# Side-chain swaps in an antibody Fv designed against a HigA antidote protein

The target was a HigA-family addiction module antidote protein from Yersiniaceae.

Target sequence: MSVQHPGEVIQAAVEASGLTLRQVGEKVGISHATLSRLINKKAQLTAEAAVKLGGFCNETPLALLSIQNRYDLAQIMGDDAQI

Starting Fv, heavy chain (HC) and light chain (LC): VH: EVQLVQSGAEVKKPGASVKVSCKASGYDFTSFFRYWVRQAPGQGLEWIGEIFDDDGDTNFNEKFKSRATLTVDTSTSTAYLELSSLRSEDTAVYYCARVLIRYYWGQGTLVTVSS VL: DIQMTQSPSSLSASVGDRVTITCKASQNVGNNLAWFQQKPGKAPKGLIRSASTLESGVPSRFSGSGSGTDFTLTISSLQPEDFATYYCQQDGQTVNTFGQGTKVEIK

A model of the two together, with the target as the first chain:
């Protein structure tokens, strides 16, 4: 079972958009600095960020948060995390 | 096209300082982290530190924290590594990289420290 | 800082061999482990992220496994272009660290 970091999902959406992180940030209401840190695993995905990013990523906010939660649990429990 | 172009090779004496530049093009310079990594001849990779190109926020491998300075000049899209109090063991190829999960690497800068 | 220890430091293998390289972290890093390939005179190239996720364009003969402190890179059938040095890296902390590398040489 492959466990993605939420930053990978966000980065893929940014690449598909053809927009810069600054332009994406303006569009979704998150600073480009926060987006960069989130994508690069330097910040955790919050519920507020998930709401703002959901439509851009073609995911529900809950789906994005679930990716973060699965990732976090996999770090602690290893590859046998069953969610 | 994303490009990172580093300054040329340097030869230094022990005790001196070196400043390596890394000019970025082809992307929004201020949205990414810049990593610095070195590799001594025949040796492995060693992470020196990072700078966020927008606000200049830095983090260092503790080994280098007292001797390394990372800066960025946003007007020229150029990041700098300065390493002071050089010793022969600092002889290495110094790489910069732009990081957003994936690495885009500069070509490397050989710094040779010899008496 | 987290120390990353690779085994072996070098190995000799023939084309077609199965190659296994291990990486041990001094602390639990979850699955925050990447593998890189480096050929002489070139910058490193990413192979695997998050312990087991293959990077785009990387051949399927490469695989990664493990979590916590013990990780493995496997090349199922070594090809001529796979002779290189391989590094693990933990990326789950603010400070990143690399393993010392494993050189894979032709026998």
């Amino acid at each position: 079972m492959s466990v993605q970091h939420p930053g990978e999902v966000i980065q893929a959406a940014v690449e598909a958009s053809g927009l810069t992180l600054r332009q994406v940030g303006e569009k979704v209401g998150i600073s480009h600095a926060t987006l960069s840190r989130l994508i690069n695993k330097k910040a955790q995905l919050t519920a507020e960020a998930a709401v703002k990013l959901g439509g851009f990523c073609n995911e529900t906010p809950l789906a994005l948060l679930s990716i973060q939660n699965r990732y976090d649990l996999a770090q602690i429990m290893g590859d046998d995390a069953q969610i | 096209e994303v490009q990172l172009v580093q300054s040329g090779a340097e030869v230094k004496k022990p005790g001196a300082s070196v400043k390596v530049s890394c000019k970025a093009s082809g992307y929004d310079f201020t949205s990414f982290f810049r990593y610095w990594v070195r590799q001594a001849p025949g040796q492995g990779l060693e992470w020196i530190g990072e700078i966020f190109d927008d606000d200049g926020d830095t983090n260092f491998n503790e080994k280098f924290k007292s001797r390394a300075t990372l800066t960025v000049d946003t007007s020229t899209s150029t990041a700098y590594l300065e390493l002071s109090s050089l010793r022969s063991e600092d002889t290495a190829v110094y790489y910069c990289a732009r990081v957003l999960i994936r690495y885009y690497w500069g070509q490397g800068t050989l710094v040779t420290v010899s008496s | 800082d987290i120390q990353m220890t690779q085994s072996p430091s070098s190995l000799s293998a023939s084309v077609g061999d199965r190659v296994t390289i291990t990486c041990k972290a001094s602390q639990n890093v979850g699955n925050n482990l990447a593998w890189f390939q480096q050929k002489p005179g070139k910058a490193p190239k990413g192979l695997i992220r998050s312990a087991s996720t293959l990077e785009s364009g990387v051949p399927s003969r490469f695989s990664g496994s493990g979590s916590g402190t013990d990780f493995t890179l496997t090349i199922s059938s070594l090809q001529p272009e796979d002779f290189a040095t391989y590094y693990c890296q933990q990326d789950g902390q603010t400070v990143n660290t690399f393993g010392q590398g494993t050189k894979v040489e032709i026998k």

None of these binders was made or assayed; all structures and binding effects are computed predictions.

## The HC loops and CDR-L3

The HC D55S mutant (residues are numbered sequentially along each chain) was predicted to bind the target less avidly than the parent sequence, meaning the best design up to that point. The swap replaced a negatively charged side chain in CDR-H2 with a short, neutral hydroxyl. Neither Fv could be placed reliably on the target, so no particular contact could be blamed.

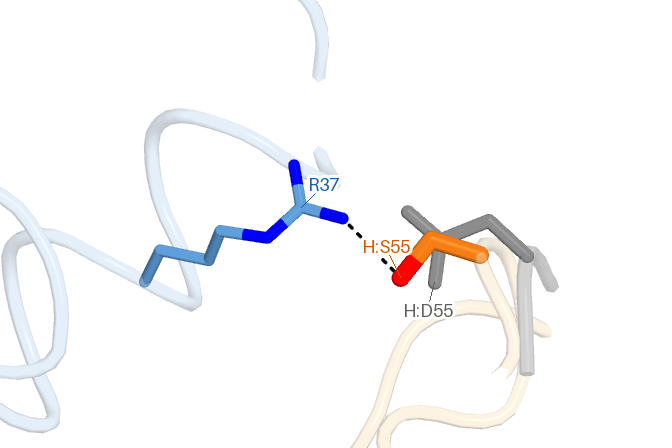
HC D55S near target R37, with the old binder overlaid on the new pose and the old side chain in gray, the new one in orange and the target in blue. The close-ups each come from a single predicted structure, whose polar contacts are dashed; the text goes by what most predictions agree on, which may be fewer bonds.

For HC L100F, in CDR-H3, the prediction was that binding went down. Phenylalanine kept the position hydrophobic but put a larger, flat ring in place of a branched chain. The binding geometry remained uncertain, and the parent sequence was retained.

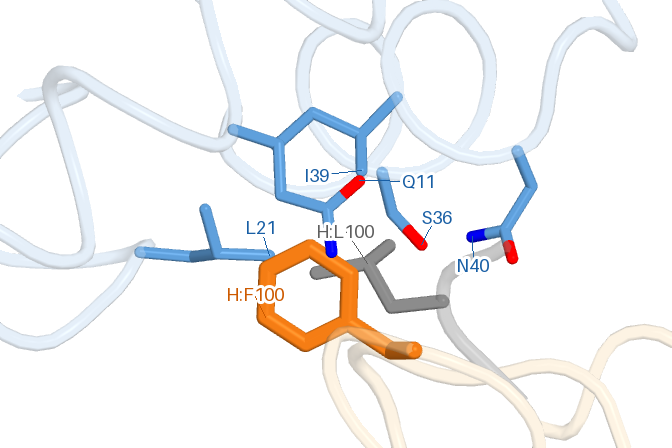
HC L100F with target Q11, L21, S36, I39 and N40.

The binder bearing HC S31I was expected to engage the target less tightly than the parent sequence. This CDR-H1 swap traded a small hydrogen-bonding group for a bulkier hydrocarbon. Without a dependable model of the complex, the costs of added bulk and lost polarity could not be separated.

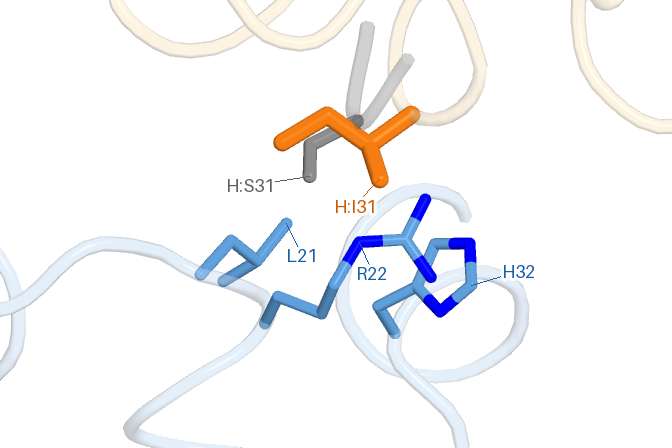
HC S31I with target L21, R22 and H32.

Computed binding after LC D91G was worse than that of the parent sequence. Glycine removed a charge from CDR-L3 and generally allows a backbone more freedom, but the orientation on the target was too uncertain to link either change to the result.

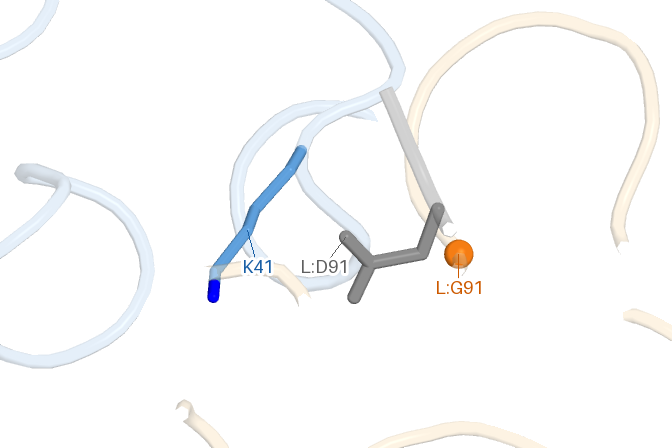
LC D91G with target K41.

Predicted engagement of the target by the HC D55E mutant waned. Glutamate preserved the negative charge and extended it by one methylene. Contacts again could not be assigned, although the result suggested that charge alone did not make a suitable replacement at this position.

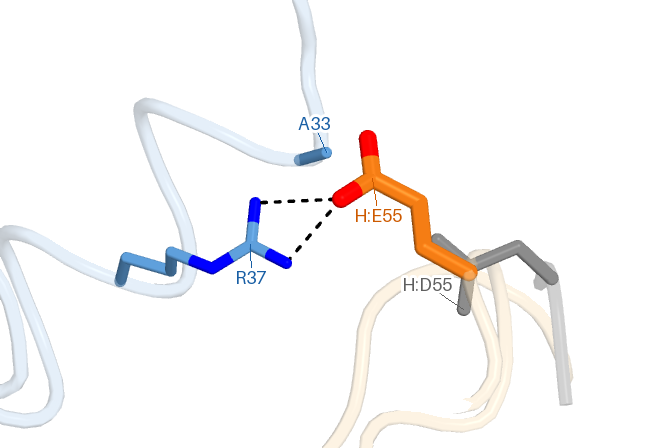
HC D55E with target A33 and R37.

Once HC F52W was made, the modelled interaction with the target was undermined. The swap enlarged an aromatic side chain in CDR-H2, but the Fv still had no well-defined position on the target, leaving the decline unexplained.

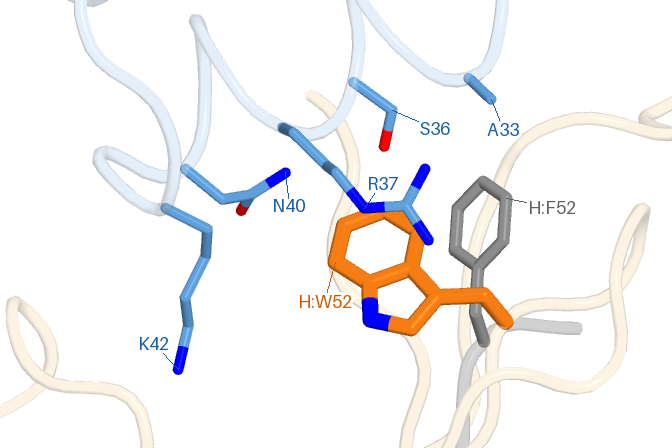
HC F52W with target A33, S36, R37, N40 and K42.

The HC F33S mutant was predicted to bind less avidly than the parent sequence. Serine removed a broad nonpolar surface from CDR-H1, and no trustworthy arrangement of the complex emerged to show what that surface had contributed. The starting Fv remained the parent sequence.

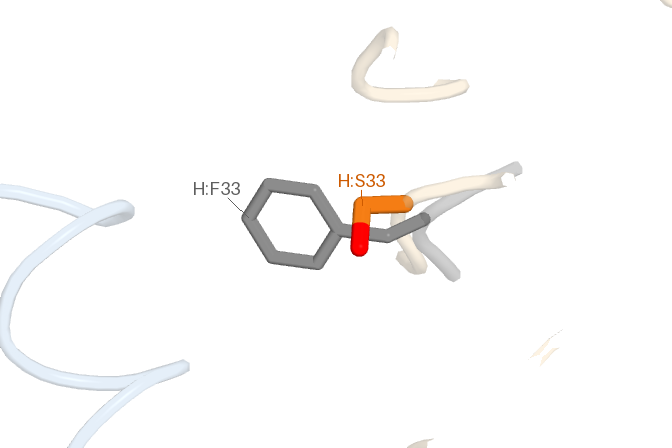
HC F33S, with the old binder overlaid on the new pose and no target residue near enough to be drawn.

## CDR-L1 and CDR-H2

For LC G30V, the prediction was that binding went sharply up. With glycine at this CDR-L1 position the Fv had lacked a reliable placement; with valine it acquired one, and the new side chain nestled against target V3, Y71, A74 and Q75. These residues brought together a loop near the target's N terminus and a helix near its C terminus, offering a largely nonpolar patch. Valine probably supplied a compact hydrophobic anchor where glycine had no side chain to offer, and it may also have restrained the loop. This mutant became the parent sequence.

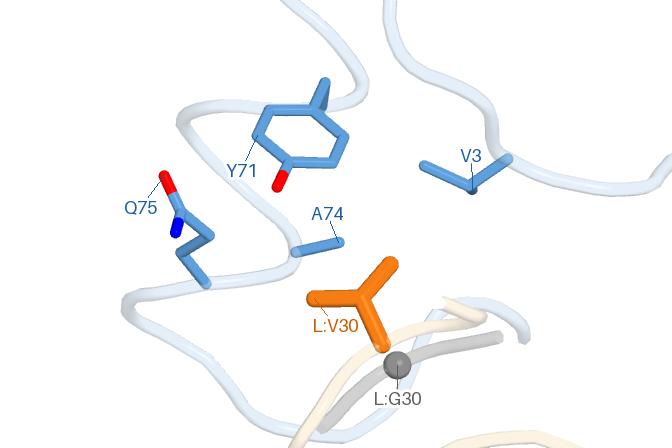
LC G30V with target V3, Y71, A74 and Q75, with the old binder overlaid on the new pose.

The binder bearing HC D55L was expected to engage the target far less tightly than the parent sequence. HC D55 had formed a salt bridge with target R37, whereas leucine only grazed A33 and R37. The neighboring HC F52 also lost its packing against R37, so the effect extended beyond the swapped residue. Serine and glutamate had been unfavorable here too, though in an Fv of uncertain placement. Together, the results suggested that the position needed both the charge and the short reach of aspartate, which was kept.

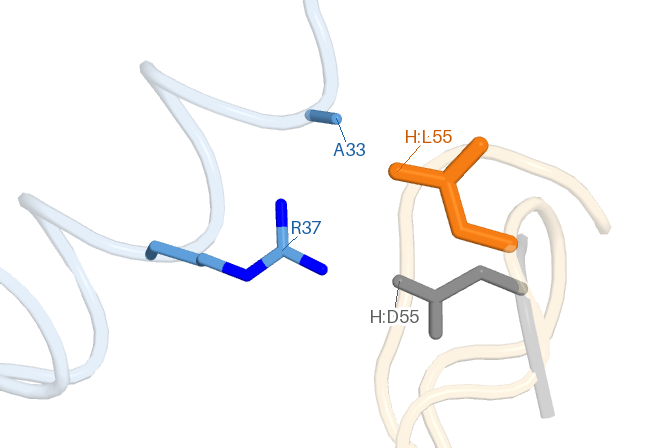
HC D55L with target A33 and R37.

Computed binding after HC F52V was worse than that of the parent sequence. The phenylalanine ring had lain across target A33, S36 and R37, all on one helix, while valine made only glancing contact with R37. Elsewhere, HC S31 gained a hydrogen bond and packing with target H32 but lost contact with L21, and HC L100 drew away from target N40. Valine was probably too small to cover the helix surface. Since tryptophan had also fared worse in the starting Fv, phenylalanine appeared to be the best-fitting size of those tried, and it stayed.

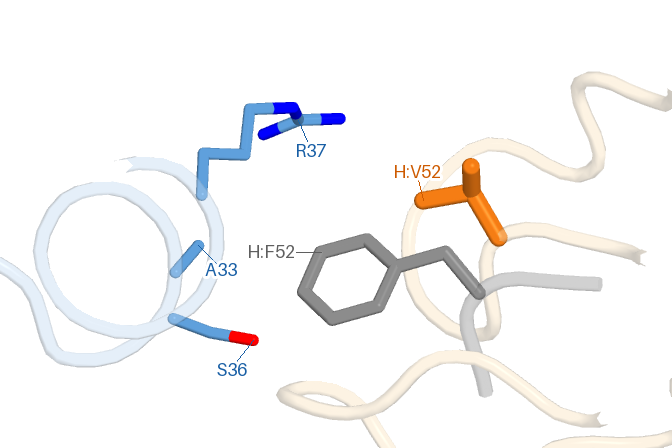
HC F52V with target A33, S36 and R37.

## The LC loops beside target Y71 and Q75

Predicted engagement of the target by the LC G92N mutant intensified. Glycine in CDR-L3 had only brushed target Q75, and asparagine formed a hydrogen bond with it. Both side chains end in amides, which can donate and accept hydrogen bonds, making them natural partners. The gain plausibly came from adding a polar contact to a residue that LC V30 already touched. LC N92 was carried forward in the new parent sequence.

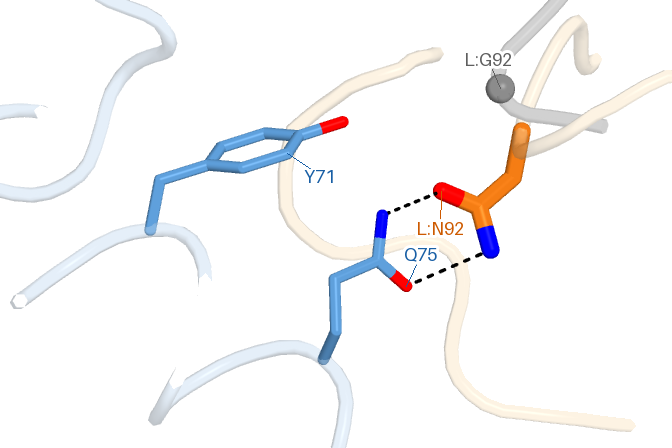
LC G92N with target Y71 and Q75.

Once LC V30F was made, the modelled interaction with the target was severely undermined. Valine had contacted target Y71, A74 and Q75; phenylalanine kept A74 and Q75 but lost Y71. The surrounding CDR-L1 residues suffered as well: LC N28 lost its hydrogen bond to the backbone of target A74, LC N31 its bond to the backbone of V3, and LC N32 its bond to Y71. The ring was probably too large for the site and displaced the loop from its polar partners. With glycine offering too little and phenylalanine apparently too much, valine was retained.

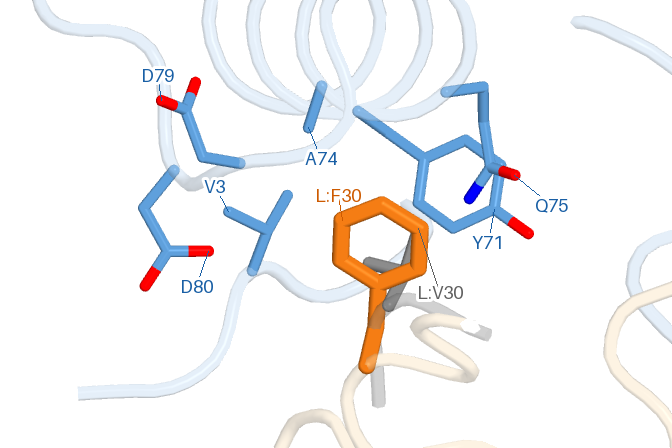
LC V30F with target V3, Y71, A74, Q75, D79 and D80.

## Loops of both chains

The mutant combining HC F29D, D54Y and I101F was predicted to bind the target more avidly than the parent sequence. In CDR-H1, F29 had made no consistent contact, whereas aspartate formed a salt bridge with target R22. In CDR-H2, D54 had only skimmed target H32 and A33, whereas tyrosine rested against A33. In CDR-H3, I101 had touched target E15, whereas phenylalanine spread over Q11, V14, E15 and I39 and made a backbone hydrogen bond to Q11. LC N31 also gained a hydrogen bond to target K41, while HC L100 lost contact with I39.

Each swap was chemically reasonable: an acid met an arginine, one ring covered an alanine's methyl group, and another reached nonpolar side chains on separate helices. None was tried alone, so the improvement could not be credited to any one of them. All three entered the parent sequence.

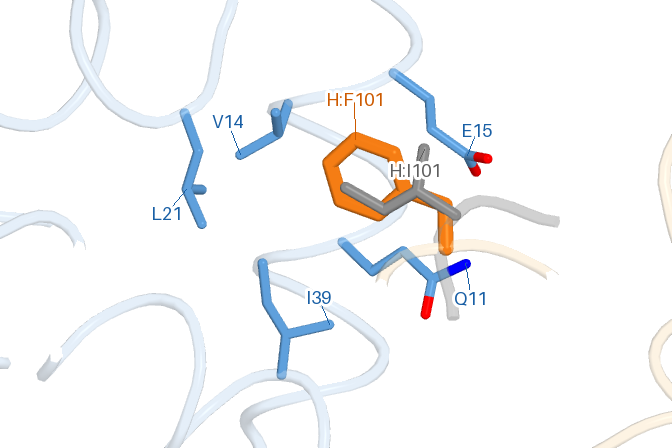
HC I101F with target Q11, V14, E15, L21 and I39.

For LC N96S, the prediction was that binding stayed essentially flat. Neither asparagine nor serine at this CDR-L3 position made lasting contact with the target, consistent with a small polar exchange outside the contact surface. The swap was not adopted.

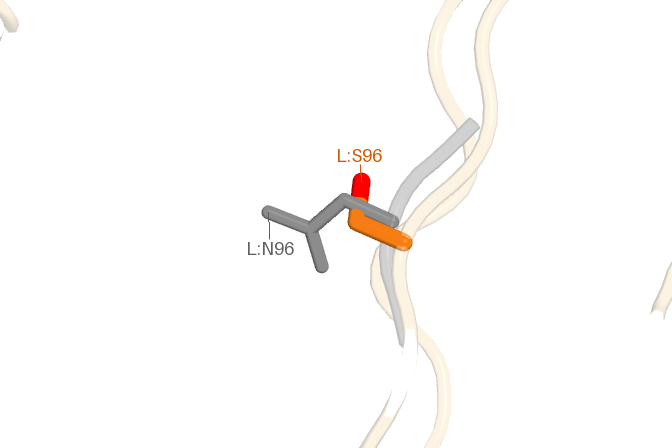
LC N96S, with no target residue near enough to be drawn.

The binder bearing LC N32D was expected to engage the target about as tightly as the parent sequence. Asparagine in CDR-L1 had hydrogen-bonded to target K41 and Y71. Aspartate formed a salt bridge with K41, kept the bond to Y71 and added packing against that tyrosine. The contacts looked richer without a clear gain, possibly because the cost of stripping water from a charged group offset the new attraction. LC N32 was kept.

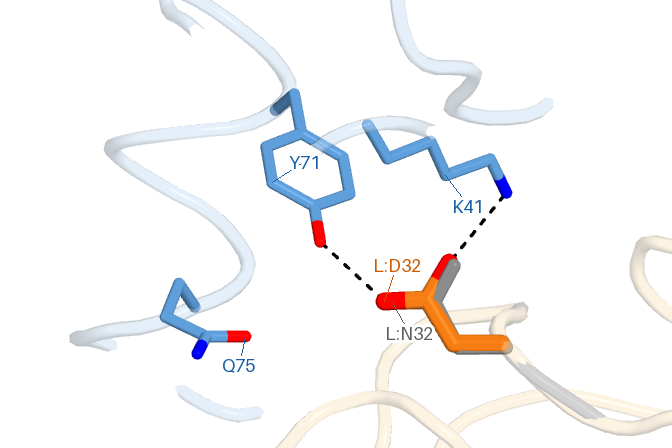
LC N32D with target K41, Y71 and Q75.

Computed binding after the combination of HC F33E, HC L100F and LC S50Q was far worse than that of the parent sequence. HC F33 had lain against target R37, N40 and K42; glutamate exchanged that packing for a salt bridge with K42. HC L100 had contacted target L21 and S36, while phenylalanine kept only L21. In CDR-L2, LC S50 had hydrogen-bonded to target E8 and K41, while glutamine merely leaned on E8.

Elsewhere, the salt bridge between HC D29 and target R22 disappeared, and HC F52 lost contact with A33 and S36. New hydrogen bonds from the LC G68 backbone to target D79 and from LC Q93 to Q75 evidently did not compensate. The pattern suggested a shift of the Fv that loosened the HC side of the interface. HC L100F and a different swap at HC F33 had each been unfavorable in the starting Fv, but the loss here could not be apportioned. None of the three was carried forward.

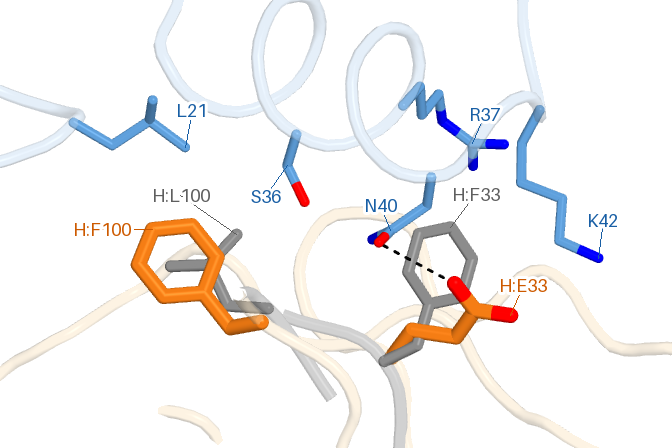
HC F33E and L100F with target L21, S36, R37, N40 and K42.

## The whole interface

The best design overall carried HC F29D, D54Y and I101F together with LC G30V and G92N. It was predicted to bind far better than the starting Fv, and its interface was modelled with confidence.

Final sequence: VH: EVQLVQSGAEVKKPGASVKVSCKASGYDDTSFFRYWVRQAPGQGLEWIGEIFDYDGDTNFNEKFKSRATLTVDTSTSTAYLELSSLRSEDTAVYYCARVLFRYYWGQGTLVTVSS VL: DIQMTQSPSSLSASVGDRVTITCKASQNVVNNLAWFQQKPGKAPKGLIRSASTLESGVPSRFSGSGSGTDFTLTISSLQPEDFATYYCQQDNQTVNTFGQGTKVEIK

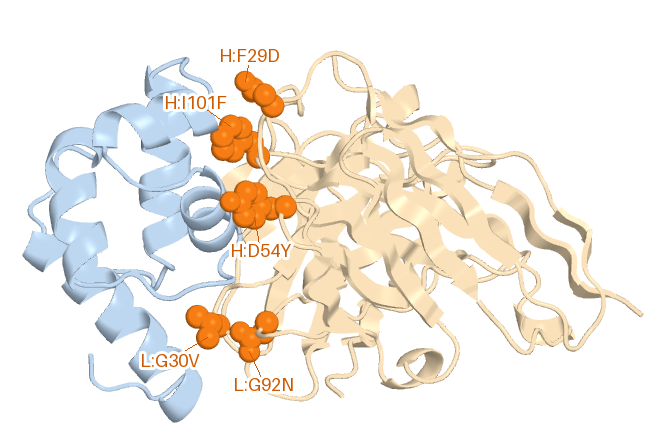
The final complex, with the target in pale blue, the binder in pale orange and side chains that differ from the start as orange spheres.

On the LC side, the predictions favored a compact hydrophobic residue at position 30, with valine fitting against target V3, Y71, A74 and Q75. Short polar side chains surrounded it. LC N28 and N31 bonded to the target backbone, LC N31 and S50 to E8 and K41, LC N32 to K41 and Y71, and LC N92 to Q75. The single swaps supported LC V30 and N92 most directly, while LC 32 accepted either an amide or an acid.

On the HC side, they favored acids facing the target's basic residues: HC D55 and D57 at R37, HC E50 at K42 and HC D29 at R22. Aromatic and aliphatic side chains supplied the packing, with HC F52 and F33 over the stretch from target A33 to K42, HC L100 at L21 and S36, and HC F101 at Q11, V14, E15 and I39. HC Y54 covered target A33, and the small polar HC S31 bonded to H32 and S36. HC D29, Y54 and F101 were supported only as a group, and HC E50 and D57 were never varied.

The predictions argued against glycine or a bulky ring at LC 30, replacing the aspartate at HC 55, resizing HC F52, enlarging HC S31 or L100, and giving up the ring at HC 33. Overall, they favored side chains sized to add contacts while leaving their neighbors' hydrogen bonds and salt bridges in place.